Designing a minibinder against the Naegleria glycine cleavage system H protein

A valine on a loop, next to a lysine, marks the site studied here on the glycine cleavage system H protein of Naegleria. Around it lie strands bearing more valines, a histidine and glutamates. The binder is an 80-residue minibinder. All structures are computed, and every statement about binding rests on a predicted score for the interface, with nothing measured.

Target sequence: MFSLARITKNTSRNFRQLQSLNFVQRQSYATVKYSKDHEWVRFESGKQAVVGISEEAQSKLGEIVHVALSVKVGDVIQASSVIGEVESVKSVSEVYSPVSGKITAVNAVLNDNPGVVNESAEADGWMIKLEFEQEAEELMSKDAYQKYCEEQEH

Starting design: SLEAEAERLLDYIERDDEAAYEEFPFLAEALRDGPGLSPEERYARFLRFAFSQPGPYMRRLARAALRVAERRREERRRRQ

Here is the predicted structure of the unmutated complex.
């Protein structure tokens, strides 16, 4: 077991290497950011990013009856471009990508089972995967996004 | 008009009116699992069917139905 103080005192090269490995794992494995339009992006290994709509979005939309994705594998998209629409019993909402890049997958399950977005918006309800290049501006951490949503309620 | 069609469609869905199948024959397929559906379930099935169709008419009818349903929800909330 090592403490941060001991690592810092003993070797700066090993500390930098440990920090680099820990940072890369956390960035590629656990990092999720949110847009003001209620999309999420999860950054995964190999420059892969996964995009969908948030739990807040699916809750406000109600029962989702159709998802119409307007992008295909191989398309190159810009951040903040429209990737599709979600149709619910209440409304139709456009979905915007929080990142730029090249589309590597679209979730074909949503064609026949749009309700997966209601049940599992931030996991099985993903919409596109891409080899990401750049984030949209003003993406929020989960904590910042939750605060943003609370401010929207009045 | 499309709004007028949507009004009649929603009335039929609410009442489960058999006259609906003469004016809107597509409801036979959209509501195939029929017996025991609530008005809310019938409405959701109509929307799912309509948004899945390739032509513009069914999608435009679904969008009109969304607008009419929104207005009806607003009216009900004002009465409460």
């Amino acid at each position: 077991m090592f403490s941060l103080a001991r690592i810092t005192k003993n070797t700066s090269r090993n500390f930098r290497q440990l920090q680099s490995l820990n940072f890369v794992q956390r960035q590629s494995y656990a990092t999720v950011k949110y847009s003001k339009d209620h999309e999420w992006v999860r950054f995964e290994s190999g420059k892969q990013a996964v995009v969908g709509i948030s739990e807040e979005a699916q809750s406000k939309l109600g029962e989702i009856v159709h998802v119409a994705l307007s992008v295909k594998v191989g398309d190159v998209i810009q951040a903040s471009s429209v990737i599709g629409e979600v149709e619910s019993v209440k409304s139709v909402s456009e979905v915007y990508s929080p990142v730029s890049g090249k589309i590597t997958a679209v979730n074909a399950v949503l064609n026949d089972n749009p309700g997966v977005v209601n049940e599992s918006a931030e996991a099985d309800g993903w919409m596109i995967k891409l080899e990401f290049e750049q984030e949209a501006e003003e993406l929020m951490s989960k904590d910042a996004y939750q605060k943003y949503c609370e401010e929207q309620e009045h | 008009s499309l709004e007028a069609e949507a009004e009649r469609l929603l009335d039929y869905i609410e009442r489960d009116d058999e006259a609906a199948y003469e004016e809107f024959p597509f409801l036979a397929e959209a509501l195939r699992d029929g017996p025991g559906l609530s008005p809310e379930e019938r409405y959701a099935r109509f929307l799912r069917f309509a948004f899945s169709q390739p032509g513009p008419y069914m999608r435009r009818l679904a969008r009109a139905a969304l607008r009419v349903a929104e207005r009806r929800r607003e009216e009900r909330r004002r009465r409460q």

At the start, the binder's fourth helix lays Y43 and L47 against that loop valine, the target's V89, and Y43 also hydrogen-bonds to its backbone. Binder L47 and R48 touch target V65, R48 pairs with target E63, and F51 rests on target H66, E87 and V92. On the binder's fifth helix, R59 and R63 form salt bridges with target E87 and E85 respectively, while L66 lies along target V89, K90 and S91. Every mutation is in the binder, and each variant is compared with the parent, the best design so far.

1. What does S52K+L66I do to the starting design? The variant is superior by the score and becomes the parent. Position 52 gives up a faint touch on target H66, and the lysine finds no steady partner. The branched I66 lies against target E87, S91 and V92 in place of the leucine's V89, K90 and S91. Elsewhere, binder R63 gains a salt bridge to target E87 and R73 a hydrogen bond to the backbone of target K90, while R48 leaves target V65 and R63 leaves target V92. The helix may sit more favorably, but neither mutation can be credited alone.

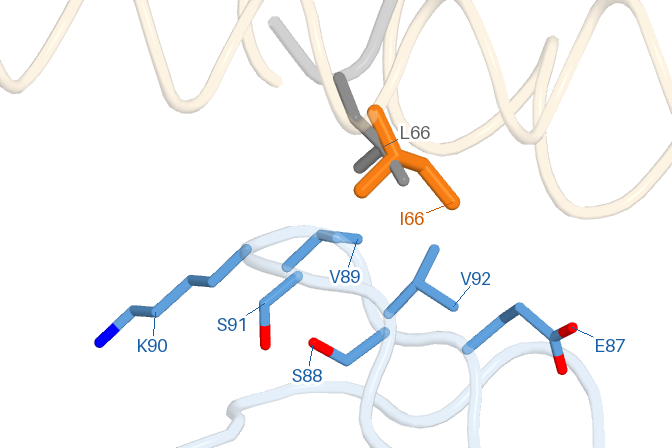
L66I beside target residues E87 to V92, with the old side chain gray, the new one orange and the target's residues blue. Throughout, dashed lines are the polar contacts of just the one model drawn; the discussion ignores those that don't recur across predictions.

2. How does D16P+L47V+I66Y fare? It is predicted to bind far more weakly, and the model cannot place it with confidence. Binder D16, in a loop, has no steady contact to lose. Valine at 47 may fall short of target V65 and V89, which leucine reaches, and tyrosine may be too bulky for the space I66 fills. Either could account for the drop.

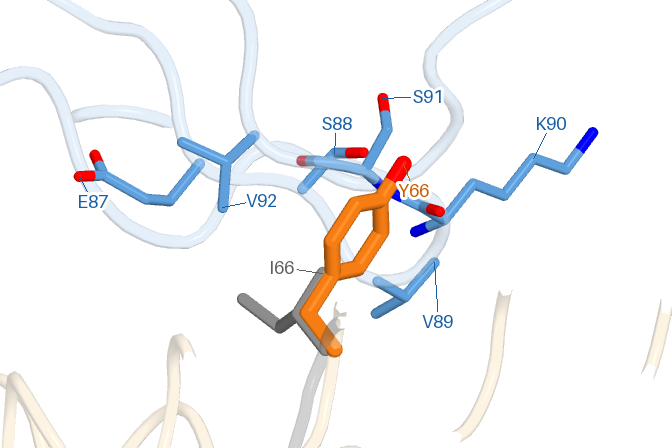
I66Y near target residues E87 to V92, with the variant laid onto the earlier design's pose.

3. What follows from Y43S+R59K? By the score this variant is far inferior, and its position on the target is uncertain. Serine keeps a hydroxyl but lacks the ring and the reach that let Y43 cover target V89 and bond to its backbone. Since binder R59 only grazes target H66 in the parent, losing the ring is the likelier cause.

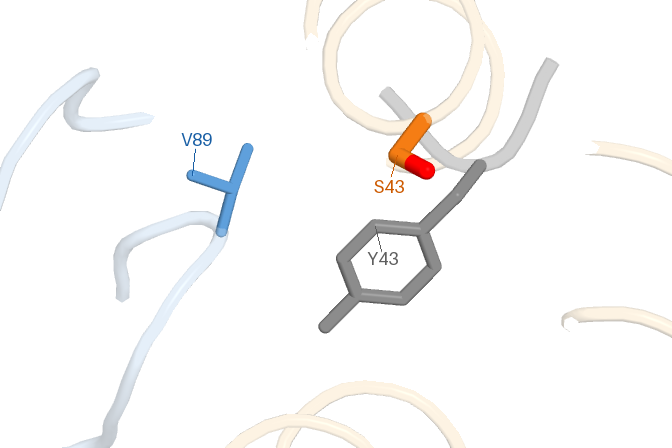
Y43S beside target V89.

4. Where does A44V+E70K leave the design? Predicted binding is weaker. Binder A44 only brushes target E63 and V89, whereas valine settles against V89. Position 70 stays at the fringe of target K90 and S91 with either side chain. The contacts show no clear loss, though a new positive charge near target K90 may be unfavorable.

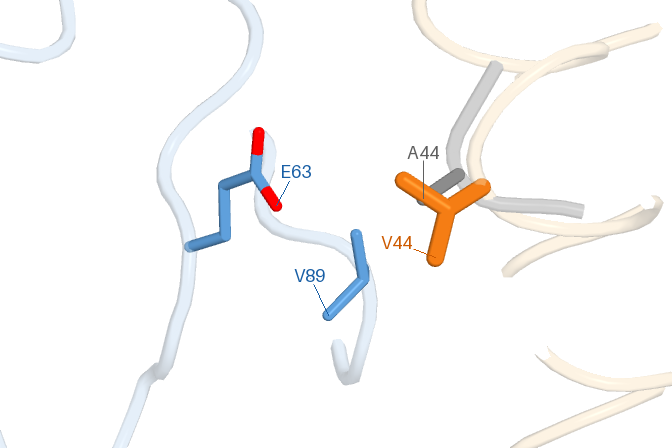
A44V with target E63 and V89.

5. What about Y43N+R67I+E70N? The variant is predicted to bind much more weakly, and no reliable complex emerges. In the parent, binder R67 has only marginal contact with target V92, as does E70 with target K90 and S91. Asparagine at 43, like serine, replaces a broad ring with a small polar group, which plausibly leaves target V89 uncovered.

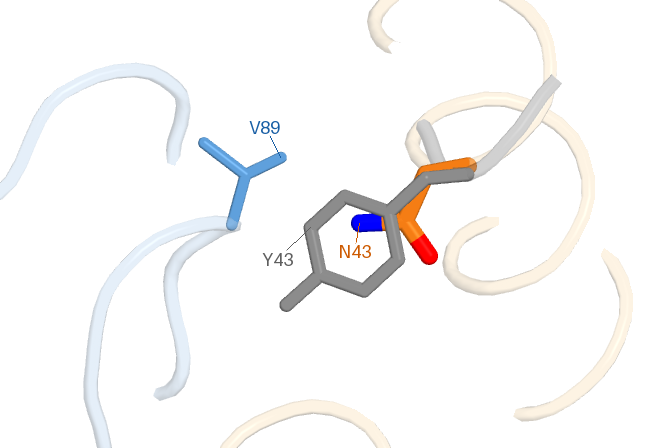
Y43N next to target V89.

6. How does F51Y+R59K compare with the parent? It is inferior by the score. Tyrosine keeps the phenylalanine's contacts with target V65, H66 and E87 and adds a hydrogen bond to E87, while position 59 loses its faint touch on H66. The contacts do not readily explain the decline. A hydroxyl must shed water to enter an interface, so its new bond may bring no net gain, and the lysine may also have a cost.

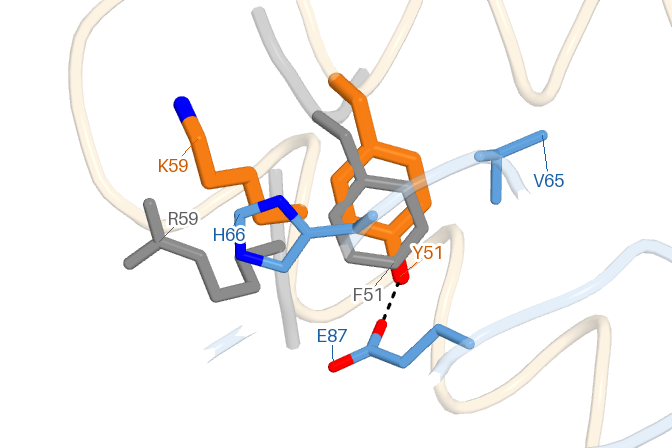
F51Y+R59K with target V65, H66 and E87.

7. What is the effect of R48H+R63G? The variant is predicted to bind more weakly. Histidine at 48 touches target V65 but offers target E63 a hydrogen bond in place of arginine's salt bridge. Glycine at binder position 63 abandons the salt bridges to target E85 and E87, and also tends to loosen a helix. The complex still forms in the model, probably with less electrostatic attraction.

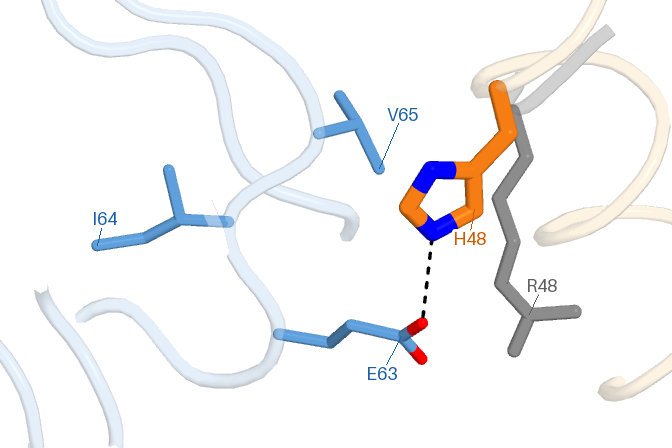
R48H beside target E63, I64 and V65.

8. How does the design respond to R48P+R63M+R73F? It is far inferior by the score, with no dependable placement. The arginines removed serve target E63, the E85 and E87 pair, and the K90 backbone, respectively. None of the replacement side chains can make those polar bonds, and proline may also distort the fourth helix. The damage cannot be divided among them.

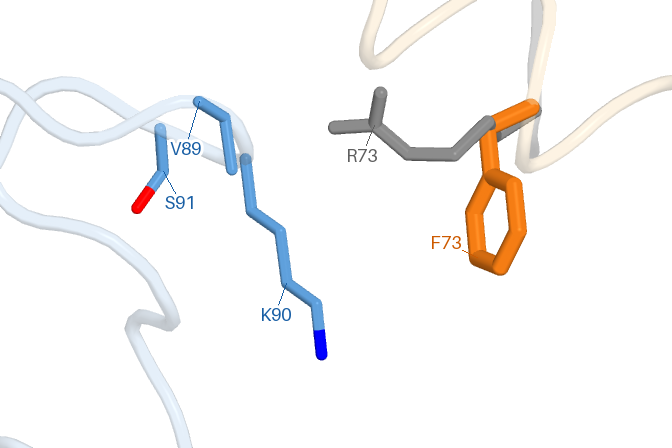
R73F near target V89, K90 and S91, with the variant laid onto the earlier design's pose.

9. What happens with R63N+E70D? Predicted binding is far weaker, and the model is unsure where the binder sits. Asparagine is short and neutral, so it cannot reproduce the salt bridges from binder R63 to target E85 and E87. Yet the glycine variant loses these too and fares less badly. The shortened acid at the peripheral position 70 may therefore contribute, perhaps because aspartate suits a helix less well than glutamate.

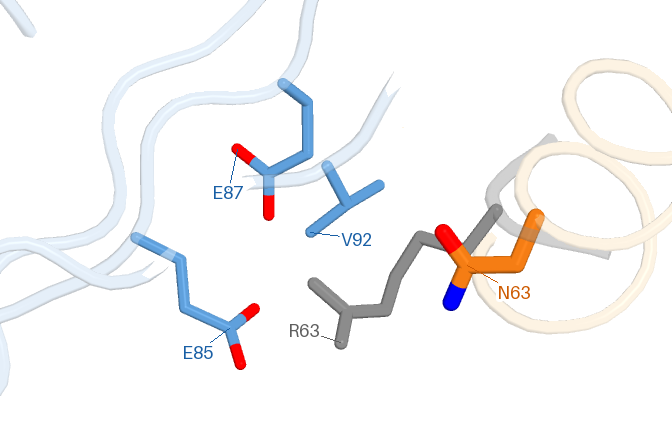
R63N with target E85, E87 and V92.

10. What does R73Q do on its own? It makes the design inferior by the score. Binder R73 leans on target K90 and hydrogen-bonds to its backbone, while glutamine makes no lasting contact. This isolated change suggests that arginine's long reach helps hold the fifth helix to the target loop.

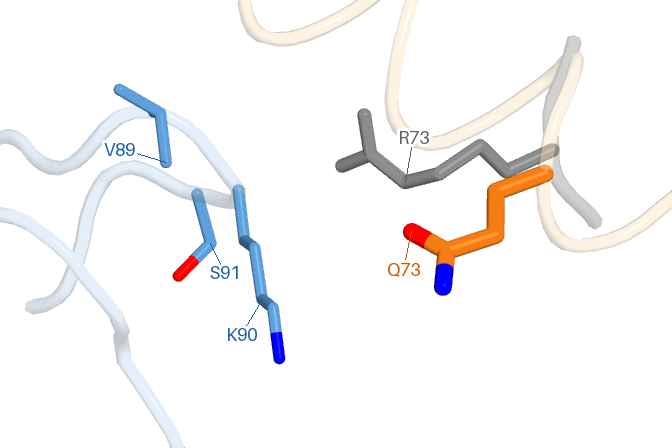
R73Q near target V89, K90 and S91.

11. How does F51H+R63Q turn out? The variant is predicted to bind far more weakly and cannot be confidently docked. Histidine offers a smaller, more polar ring where F51 covers target V65, H66 and E87. Glutamine removes the positive charge facing target E85 and E87. Both mutations act around E87, so their costs may compound.

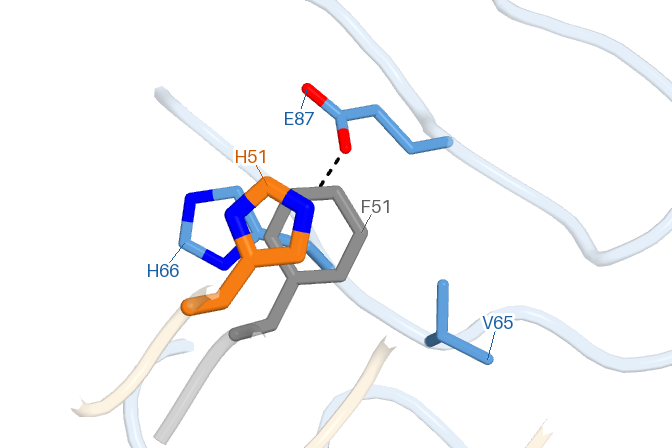
F51H beside target V65, H66 and E87.

12. What comes of R63K? This variant is far superior by the score and becomes the parent. Arginine bridges target E85 and E87 and lies against E87, whereas lysine pairs with E85 alone and rests on target V92. Its slimmer side chain may fit this spot better, keeping the charge while its carbon chain covers the valine. The mutation is isolated, so the credit is its own, and it shows that dropping a salt bridge can accompany a gain.

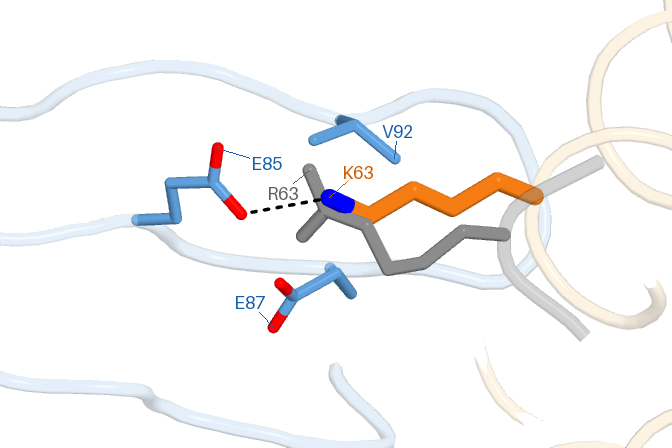
R63K with target E85, E87 and V92.

13. Where does A44T+I66L+E70D stand against this parent? It is predicted to bind much more weakly, with no trustworthy arrangement on the target. Threonine brings a polar group to a position that skims target E63, V65 and V89. Leucine replaces the I66 that now lies on target K90 and S91, and aspartate shortens a side chain at the edge of K90. The starting design docks with L66, so leucine alone is a doubtful explanation. E70D appears in another large decline, but is never tested alone.

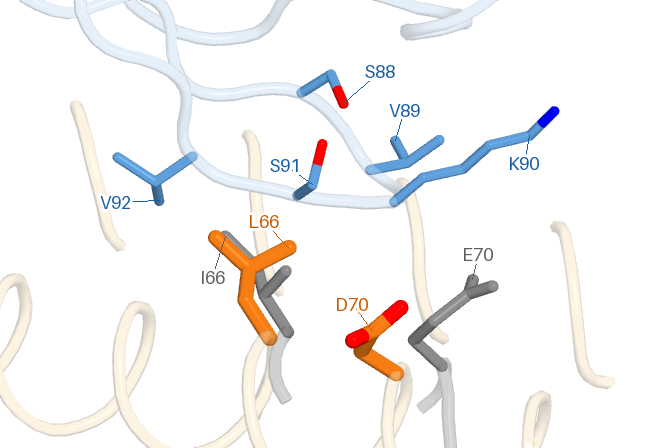
I66L+E70D near target residues S88 to V92.

14. What is the result of R48A+F51V? The score rates it far inferior, and the binding mode is unresolved. In this parent, binder R48 pairs with target E63, bonds to the backbone of target I64 and touches target V65. F51 covers target V65, H66 and E87. Shrinking both side chains probably strips much of the surface with which the fourth helix meets the strands.

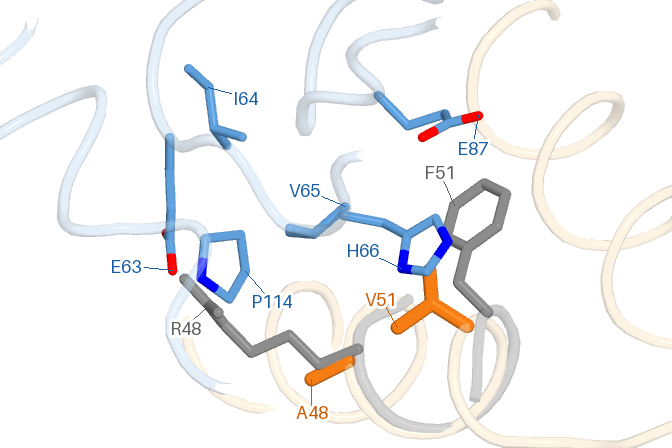
R48A+F51V near target E63 to H66, E87 and P114, with the variant laid onto the earlier design's pose.

15. How does Y43F+R48K perform? Predicted binding is weaker. Phenylalanine still covers target V89 but cannot hydrogen-bond to its backbone. Lysine keeps the salt bridge to target E63 and the contact with target V65, but loses the bond to the I64 backbone. Either lost bond could matter, and this pair cannot tell them apart.

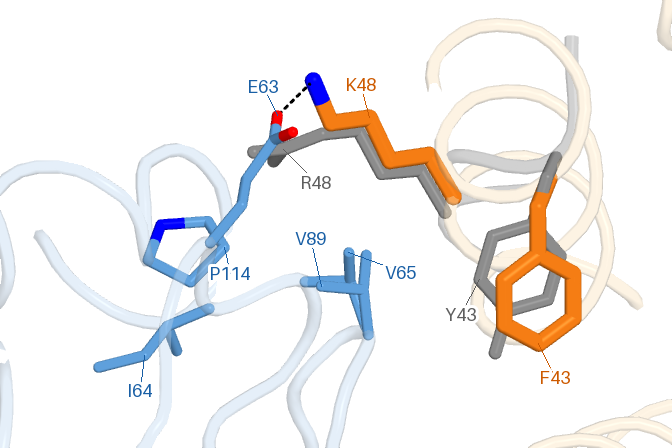
Y43F+R48K with target E63, I64, V65, V89 and P114.

16. What does the model make of K63E+E70K? The variant is far inferior by the score and has no convincing placement. Binder K63 pairs with target E85 and lies on target V92, so glutamate here would set one acid against another. Lysine at 70 likewise brings a positive charge close to target K90. Repulsion at either place is a reasonable inference.

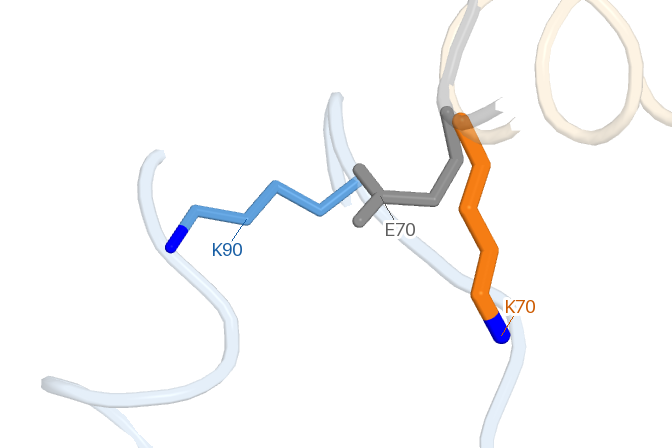
E70K near target K90, with the variant laid onto the earlier design's pose.

17. What does P35E+Y43F+A44V bring? It is predicted to bind more tightly and becomes the parent. Loop position 35 has no steady target contact before or after. F43 stays on target V89 without the hydrogen bond, and V44 now lies against target E63, which alanine only brushes. Y43F and A44V each appear earlier in an inferior variant, so their partners or the background seem to matter. No single mutation earns the credit, but the hydroxyl at 43 is evidently dispensable here.

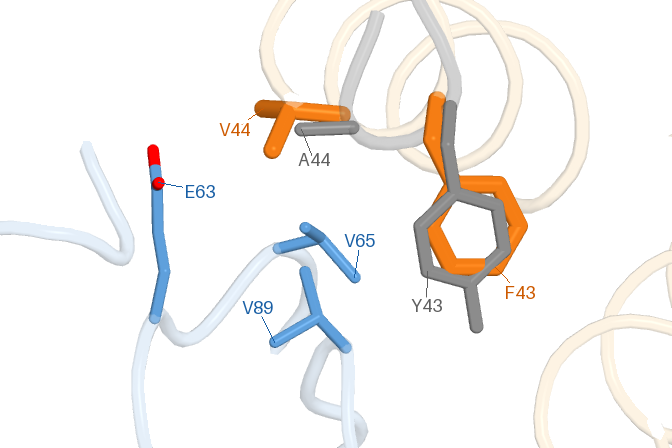
Y43F+A44V with target E63, V65 and V89.

18. What difference does L47M make? The variant is predicted to bind far more weakly, and the parent stays. Methionine touches target V65 and V89 just as leucine does, so the contacts do not explain the drop. Together with the variant carrying L47V, this suggests that leucine's shape matters, perhaps fitting between the target's valines better than a shorter or more flexible side chain.

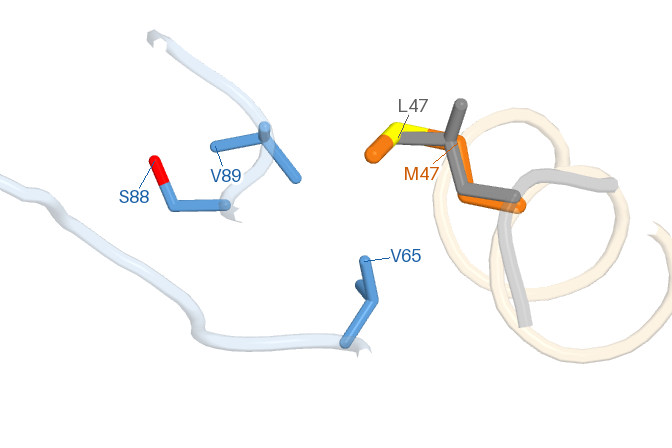
L47M beside target V65, S88 and V89.

The best design overall is variant 17, which carries P35E+Y43F+A44V+S52K+R63K+L66I. It is far superior to the start by the score, and its interface is predicted with confidence.

Final design: SLEAEAERLLDYIERDDEAAYEEFPFLAEALRDGEGLSPEERFVRFLRFAFKQPGPYMRRLAKAAIRVAERRREERRRRQ

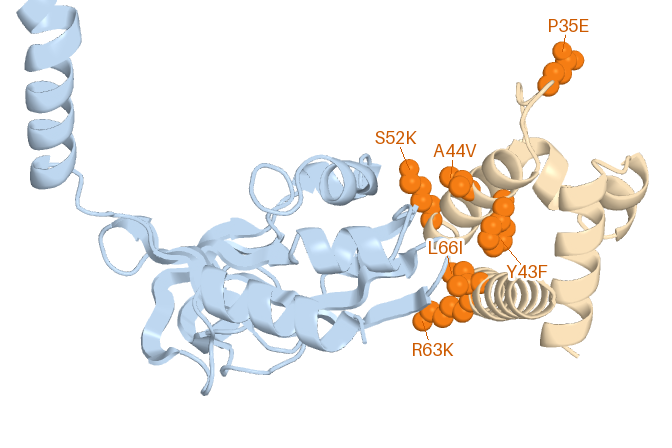
The whole final complex, with the target pale blue, the binder pale orange and the side chains that differ from the start as orange spheres.

The predictions favor a nonpolar core on the binder's fourth helix: an aromatic ring at 43 over target V89, leucine at 47 against target V65 and V89, and phenylalanine at 51 across target V65, H66 and E87. Valine at 44 lies beside target E63, and isoleucine at 66, on the fifth helix, follows target K90 and S91.

Around this core they favor long, positively charged side chains. The clearest cases are lysine at 63, meeting target E85 and V92, and arginine at 73, reaching the loop backbone, at V89 in the final model. There, binder R59 also pairs with target E85 and E87, K52 pairs with target D112, and R48 rests on target V65 and P114, though none of these is tested alone.

The predictions disfavor methionine at 47 and glutamine at 73. With less certainty, because the mutations come in groups, they argue against small polar residues at 43, valine at 47, replacing R48, F51 or E70, tyrosine at 66, and a neutral or acidic side chain at binder position 63.